# A minibinder for primosomal replication protein N from Ectothiorhodospiraceae

Target sequence: MSDGQTSNRVIFTGVLVDRVSLRESPAGIPIARFALDHQSAQSEAGVPRSQMLRVGVRAAGKALCQGLDRLPAGTPLEVRGYLARSDQREDYKLILCAKRITRLDTTEESHQE

Starting binder sequence: SEEEYEPYESLVQTFLKVVRESGLPPAFKKYIAKSLSKKEKEIFIRVLEKEKKKFPEEAKYFDEFIKYLKEN

Modelled complex:
Amino acid sequence: MSDGQTSNRVIFTGVLVDRVSLRESPAGIPIARFALDHQSAQSEAGVPRSQMLRVGVRAAGKALCQGLDRLPAGTPLEVRGYLARSDQREDYKLILCAKRITRLDTTEESHQE
Amino acid sequence: SEEEYEPYESLVQTFLKVVRESGLPPAFKKYIAKSLSKKEKEIFIRVLEKEKKKFPEEAKYFDEFIKYLKEN
């Protein structure tokens, strides 16, 4: 839960581009990395704008990462989380850090941190 | 008209990866169809028809997906 008036909360959907890359941090914490392809139409000053983009996602922790490496490419997902810099040297390159991941093709419970 | 096909060509590459690994899953079709406007579907269908010629081994999946997009 964020404090005060600051906010950094994103709800994002897309399809899994490729199988999830699962690794461990030096402390033994599972870290998952993957990309989502997203499409939507957004209105900007009354003009419809097509938005088609690929977003990188990082997920950390045992509960959140459970089963992610078994998802096939093309699996539709909802990710709730926050934006962060993906590289300290690239000011505008962002990554979506997941707090909750939900499959949109099943009634299974979402994965949460 | 001057249409930018590049994002649709990129989506075809994702589609090819999906079908080569998993066939054409119903959830993938449904999500993509819902995520595109009618105009975007029309553009994507034209791009799919063009790209199909380059990938004869996947032609049945192209045909299935095109049909689905026309109907949904």
């Amino acid at each position: 839960m964020s404090d005060g008036q600051t906010s950094n909360r994103v709800i994002f959907t897309g399809v899994l581009v490729d199988r999830v890359s699962l690794r461990e941090s030096p402390a033994g914490i599972p870290i998952a990395r993957f990309a989502l392809d997203h499409q939507s139409a957004q209105s900007e000053a009354g003009v419809p704008r097509s938005q088609m983009l690929r977003v990188g996602v990082r997920a950390a922790g045992k509960a959140l990462c459970q089963g992610l490496d078994r998802l096939p490419a093309g699996t539709p997902l909802e990710v709730r989380g926050y934006l962060a810099r993906s590289d300290q040297r690239e000011d505008y390159k962002l990554i979506l850090c997941a707090k909750r991941i939900t499959r949109l093709d099943t009634t299974e419970e979402s994965h949460q941190e | 008209s001057e249409e930018e096909y590049e994002p649709y060509e990129s989506l075809v590459q994702t589609f090819l990866k999906v079908v080569r690994e998993s066939g054409l899953p119903p959830a993938f079709k449904k999500y993509i169809a819902k995520s595109l406007s009618k105009k975007e579907k029309e553009i994507f269908i034209r791009v799919l028809e063009k790209e199909k010629k380059k990938f004869p081994e996947e032609a049945k999946y192209f045909d299935e997906f095109i049909k689905y997009l026309k109907e949904n």

Nothing here has been tested in an assay: all structures and all effects on binding are a model's predictions.

## The binder's first helix

Ser10→Arg makes the binder more likely to bind, by the model. Ser10, in the first helix, only grazes target Arg54, whereas the longer arginine packs against it. The added packing may outweigh the cost of bringing like charges together, though the contacts alone do not settle this. Arg10 is carried forward into the running best.

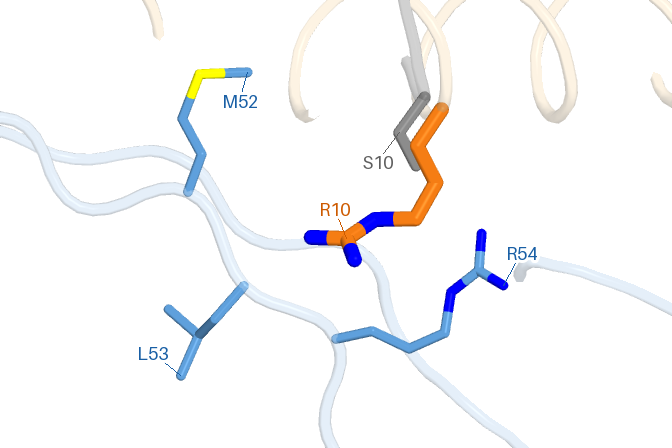
Ser10→Arg beside target Met52, Leu53 and Arg54, with the old side chain in gray, the new one in orange and target residues in blue. Here and below, any dashes link polar atoms that lie close in one sampled model; only those that persist from model to model count as bonds in the text.

With Pro7→Leu + Thr14→Phe, the model finds binding far less likely than for the running best. Before these changes, binder Pro7 packs against target Met52, and binder Thr14 hydrogen-bonds to target Asp37 and Arg54. The variant has no reliable bound structure from which to read new contacts. Phenylalanine is bulky and lacks threonine's hydroxyl, but the loss cannot be assigned to either change from this pair, and both are discarded.

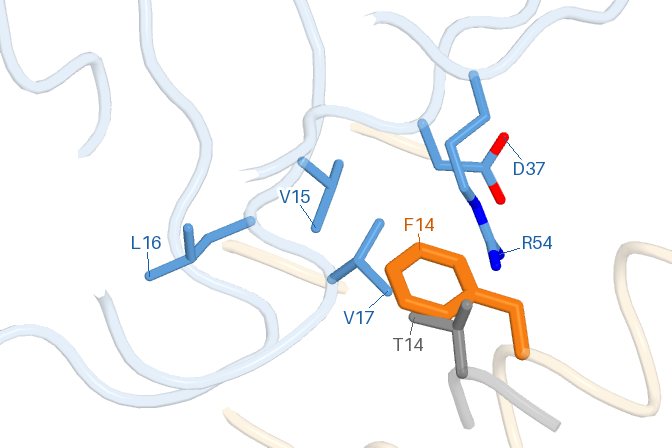
Thr14→Phe with target Val15, Leu16, Val17, Asp37 and Arg54.

The Val18→Ala variant is more likely to bind, according to the model. Binder Val18 packs against target Ala73, while alanine only brushes Ala73 and Gly74, and binder Lys17 now packs against Ala73. Removing valine's hydrophobic branches may let this part of the helix settle more comfortably on the target. Ala18 joins Arg10 in the running best.

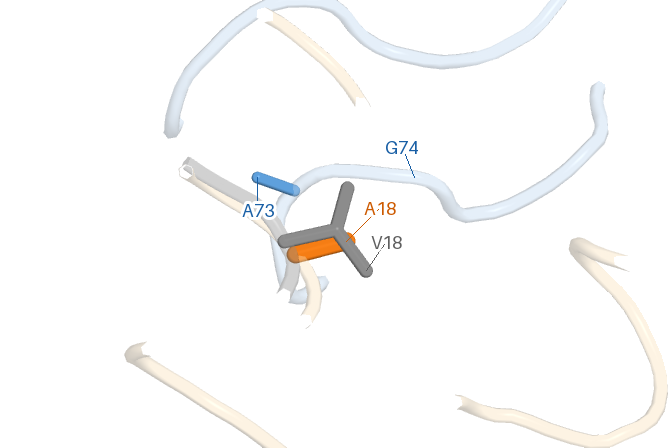
Val18→Ala next to target Ala73 and Gly74.

## Around target Gln39 and Arg19

Leu11→Ile + Leu36→Ile lowers the modelled likelihood of binding. Binder positions 11, in the first helix, and 36, in the loop after the second, pack against target Gln39 both before and after, and binder Glu40 gains packing against target Met52. These contacts do not explain the decline. Isoleucine branches closer to the backbone than leucine and may fit less well at one or both sites. The leucines stay.

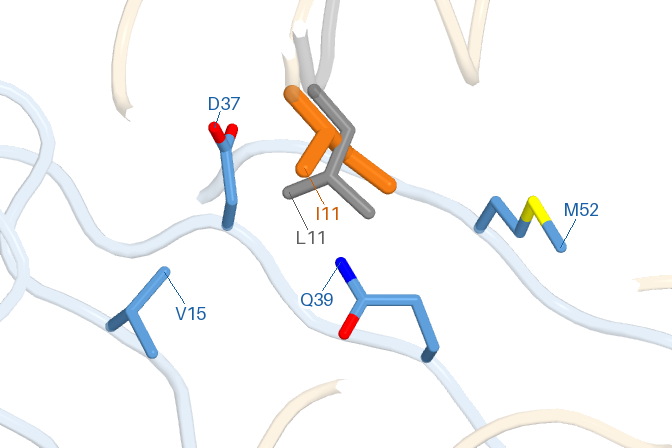
Leu11→Ile with target Val15, Asp37, Gln39 and Met52.

By the model, Glu21→Arg leaves the binder less likely to bind. In the running best, Glu21 lies near the like charge of target Asp18, but it packs against target Arg19, forms a salt bridge with it and hydrogen-bonds to the backbone of target Ala73. Arginine gives up those interactions for packing against target Pro72, and binder Lys17 loses its contact with Ala73. Turning attraction to Arg19 into repulsion is a plausible cause, and the change is dropped.

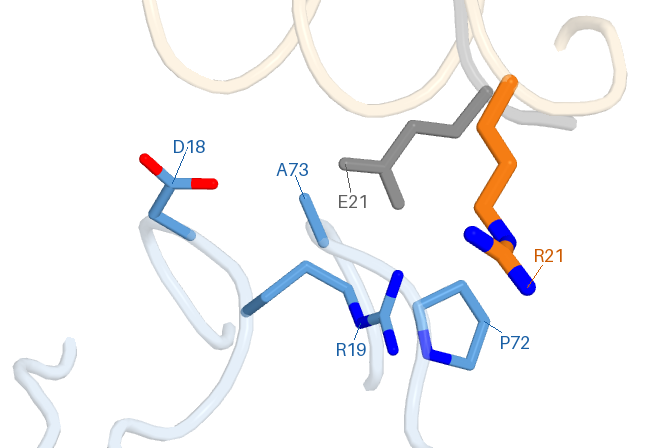
Glu21→Arg among target Asp18, Arg19, Pro72 and Ala73.

## Around target Met52 and Val15

The Pro7→Ile variant is far less likely to bind, by the model. Proline packs against target Met52, but with isoleucine the binder cannot be placed on the target with any certainty. A hydrophobic side chain is therefore not enough here, and a larger, branched one may disturb the local fit or the early turns of the helix. This also makes Leu7 a suspect in the earlier pair, without clearing Phe14. Pro7 is retained.

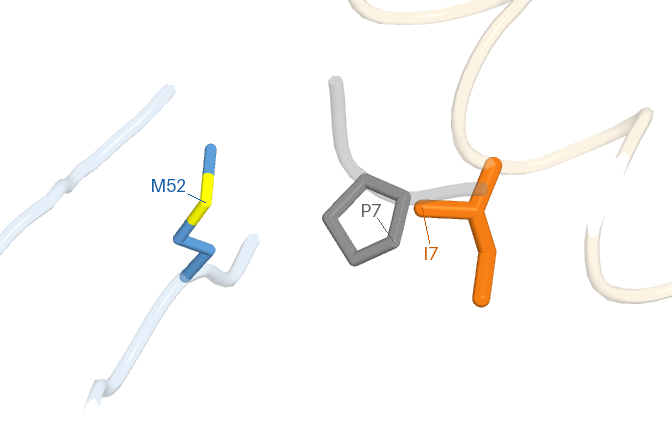
Pro7→Ile near target Met52, with the variant laid onto the earlier design's pose.

Pro7→Asn leaves the predicted likelihood of binding about the same. Asparagine keeps the packing against target Met52 and adds a hydrogen bond to that residue's backbone. Proline's ring is thus not essential, and a compact polar side chain can stand in for it. The new bond brings no clear benefit, so the running best keeps proline.

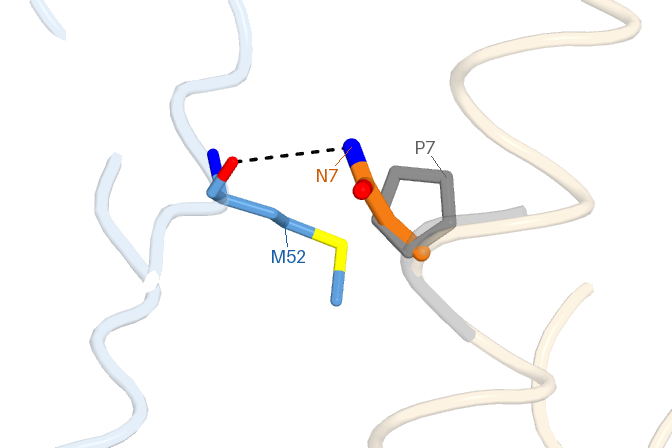
Pro7→Asn beside target Met52.

With Ile32→Met, the model rates the binder about as likely to bind as the running best. Ile32, in the binder's second helix, packs against target Val15. The more flexible methionine preserves this contact and reaches target Gln39, while binder Leu11 gains packing against target Asp37 and Met52. Either hydrophobic side chain appears to cover Val15 adequately, and the change is not adopted.

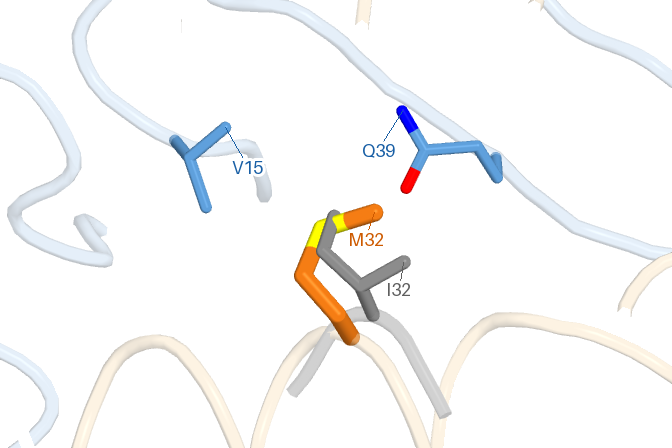
Ile32→Met with target Val15 and Gln39.

Pro7→Asn + Arg10→Phe gives a variant that is less likely to bind, by the model. Binder Asn7 still packs against target Met52, here without the backbone hydrogen bond. Where Arg10 packs against target Arg54, phenylalanine makes only glancing contact with Arg54 and Asp37. Since Asn7 alone is neutral, Phe10 is the likelier cause, perhaps because its rigid, nonpolar ring engages this charged patch poorly. Neither change is kept.

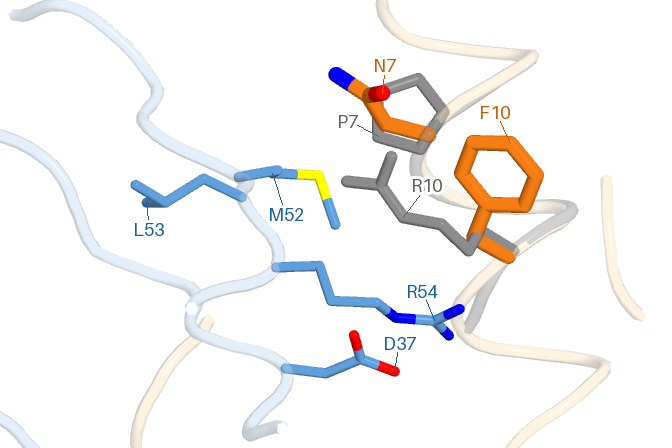
Arg10→Phe + Pro7→Asn with target Asp37, Met52, Leu53 and Arg54.

## The surface at target Gly74

Phe28→Trp makes binding far less likely in the model. Phe28, in the binder's second helix, packs against target Val15 and Gly74, and the tryptophan variant yields no dependable bound structure. Glycine has no side chain, so a ring can lie close to the target backbone there. That fit may depend on phenylalanine's shape and leave no room for the larger indole. Phe28 stays.

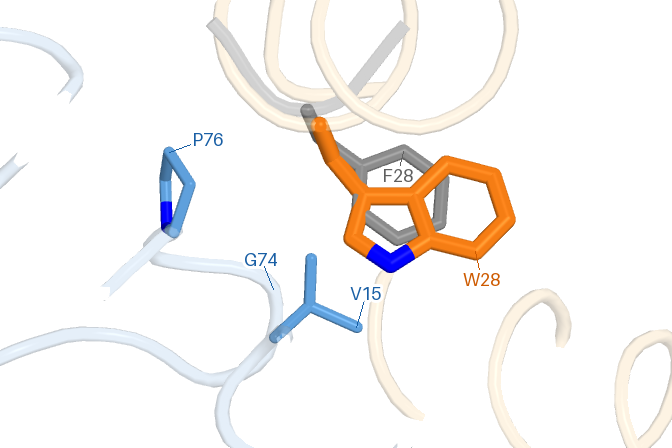
Phe28→Trp with target Val15, Gly74 and Pro76.

The model also judges Ala18→Leu + Phe28→Met far less likely to bind. In the running best, binder Ala18 lightly touches target Ala73 and Gly74, and binder Phe28 covers Gly74 and Val15. The variant's position on the target is too uncertain to assign contacts. Leucine could crowd the surface, and methionine could fail to replace a flat ring, but their effects cannot be separated. Both changes are set aside.

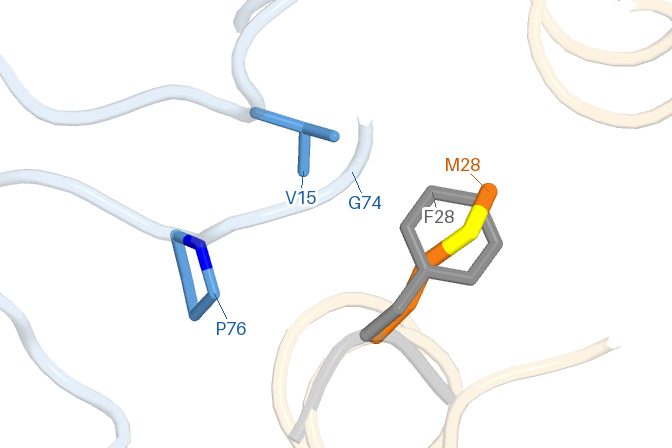
Phe28→Met with target Val15, Gly74 and Pro76.

## From target Arg54 to Pro72

The Arg10→Pro variant is about as likely to bind as the running best, by the model. Arginine's packing against target Arg54 and the nearby like charge both disappear, and a hydrogen bond involving the backbone links position 10 to Arg54. Neither a positive charge nor a long side chain is therefore required. What arginine and proline share, and serine and phenylalanine lack in these variants, is a definite contact with Arg54, which may be what matters. Arg10 remains.

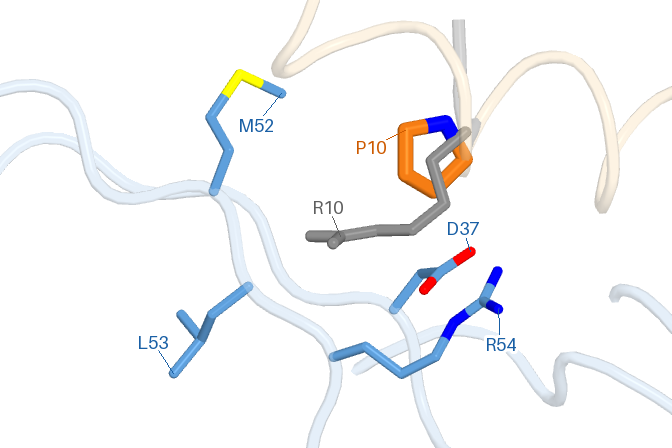
Arg10→Pro with target Asp37, Met52, Leu53 and Arg54.

Thr14→Ile has little effect on how likely the binder is to bind, according to the model. Threonine packs against target Val17 and hydrogen-bonds to target Asp37 and Arg54. Isoleucine loses those bonds but packs against target Val15, Val17 and Asp37. Elsewhere, binder Glu21 loses both its closeness to target Asp18 and its bond to the Ala73 backbone. Hydrophobic packing seems able to replace the polar contacts without improving on them, and Thr14 is kept.

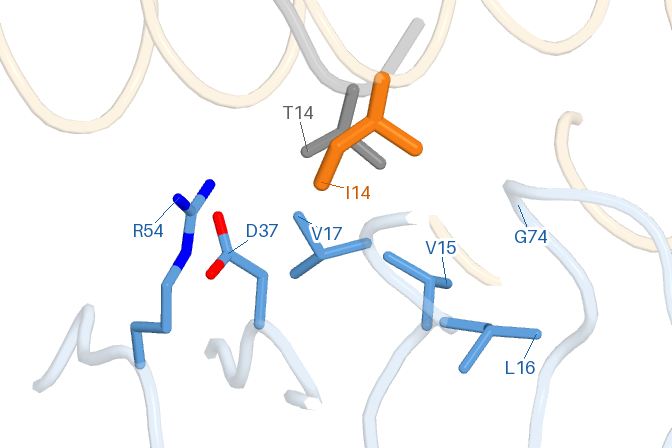
Thr14→Ile with target Val15, Leu16, Val17, Asp37, Arg54 and Gly74.

For Ala18→Thr, the modelled likelihood of binding is essentially unchanged. Alanine scarcely reaches target Ala73 and Gly74, while threonine packs against them and hydrogen-bonds to their backbone. Threonine is close to valine in size, so bulk alone does not explain the earlier gain from removing valine. A hydroxyl may suit this exposed backbone better than a methyl group does. The running best retains Ala18.

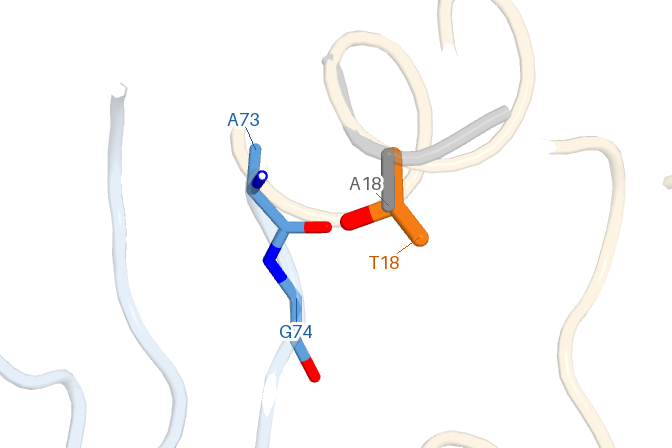
Ala18→Thr beside target Ala73 and Gly74.

With Glu21→Asp, the binder is neither clearly more nor less likely to bind, by the model. The shorter acid keeps the packing and salt bridge with target Arg19 and the hydrogen bond to the Ala73 backbone. It avoids target Asp18 and packs against target Pro72, although binder Lys17 loses its packing against Ala73. Preserving the main polar contacts probably accounts for the even result, and the change is not carried forward.

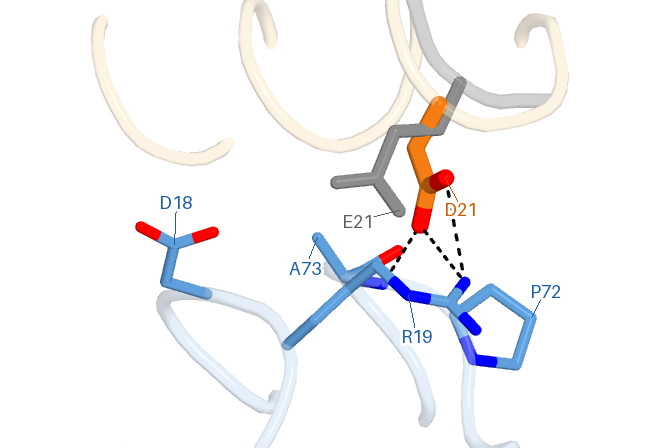
Glu21→Asp among target Asp18, Arg19, Pro72 and Ala73.

Glu21→Gln + Pro25→Arg makes the binder more likely to bind, by the model. Glutamine gives up the salt bridge with target Arg19 but still packs against it, and replaces the repulsion from target Asp18 with a hydrogen bond. It also keeps the bond to the Ala73 backbone and packs against that residue.

Pro25, in the loop between the binder's first and second helices, has no lasting target contact. Arginine there packs against target Pro72 and forms a salt bridge with target Glu109, despite lying near target Arg103. Binder Ala18 and Ser22 gain packing against Ala73 and Pro72, respectively, while Lys17 loses its Ala73 contact. Relieved repulsion and a wider interface could both contribute, but neither change is tested alone. Both are carried forward.

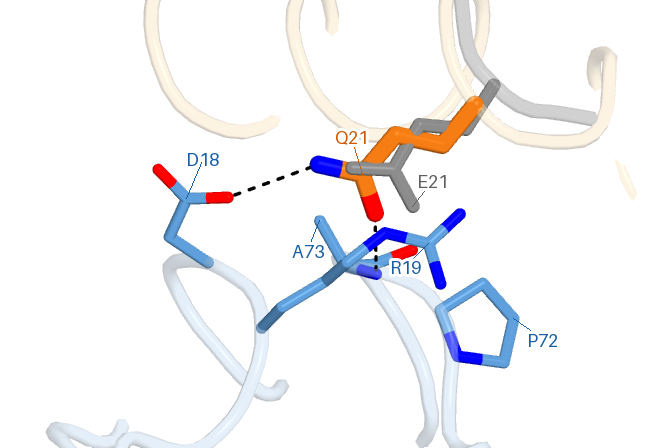
Glu21→Gln among target Asp18, Arg19, Pro72 and Ala73.

## What the target asks of a binder

The best design overall carries Ser10→Arg + Val18→Ala + Glu21→Gln + Pro25→Arg. By the model, it is far more likely to bind than the starting binder, and its interface is predicted with confidence.

Final binder sequence: SEEEYEPYERLVQTFLKAVRQSGLRPAFKKYIAKSLSKKEKEIFIRVLEKEKKKFPEEAKYFDEFIKYLKEN

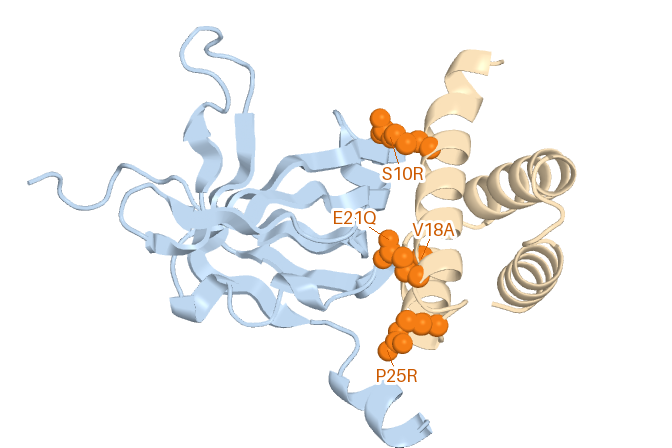
The whole final complex, with the target in pale blue, the binder in pale orange and side chains that differ from the start as orange spheres.

The predictions favor hydrophobic cover over target Val15 and Gly74, with phenylalanine at binder position 28 and isoleucine or methionine at 32. Beside them, binder Tyr31 packs against target Thr13, Gly14, Val15, Pro76 and Leu104 and hydrogen-bonds to Thr13 and Gly14. Binder Tyr8 contacts target Met52, Lys17 pairs with Asp18, Ala27 meets Pro76 and Asp105, Ser35 bonds to Gln39, and Glu40 bonds to Ser50. These positions and Tyr31 are never varied, so their importance is inferred only from the structure.

Along the first helix, the model prefers compact proline or asparagine at 7, a residue that engages target Arg54 at 10 (arginine or proline), threonine or isoleucine at 14, and alanine or threonine at 18. Position 21 suits a polar side chain that bonds to the target's Ala73 backbone without repelling Arg19, and the best combination pairs Gln21 with Arg25 reaching target Glu109.

The predictions argue most strongly against isoleucine at 7, tryptophan at 28, and the pairs Leu7 with Phe14 and Leu18 with Met28. They also disfavor arginine at 21, isoleucines at both 11 and 36, and probably phenylalanine at 10. Extra contacts alone often leave predicted binding unchanged, so fit to the local shape and charge appears to be the better guide.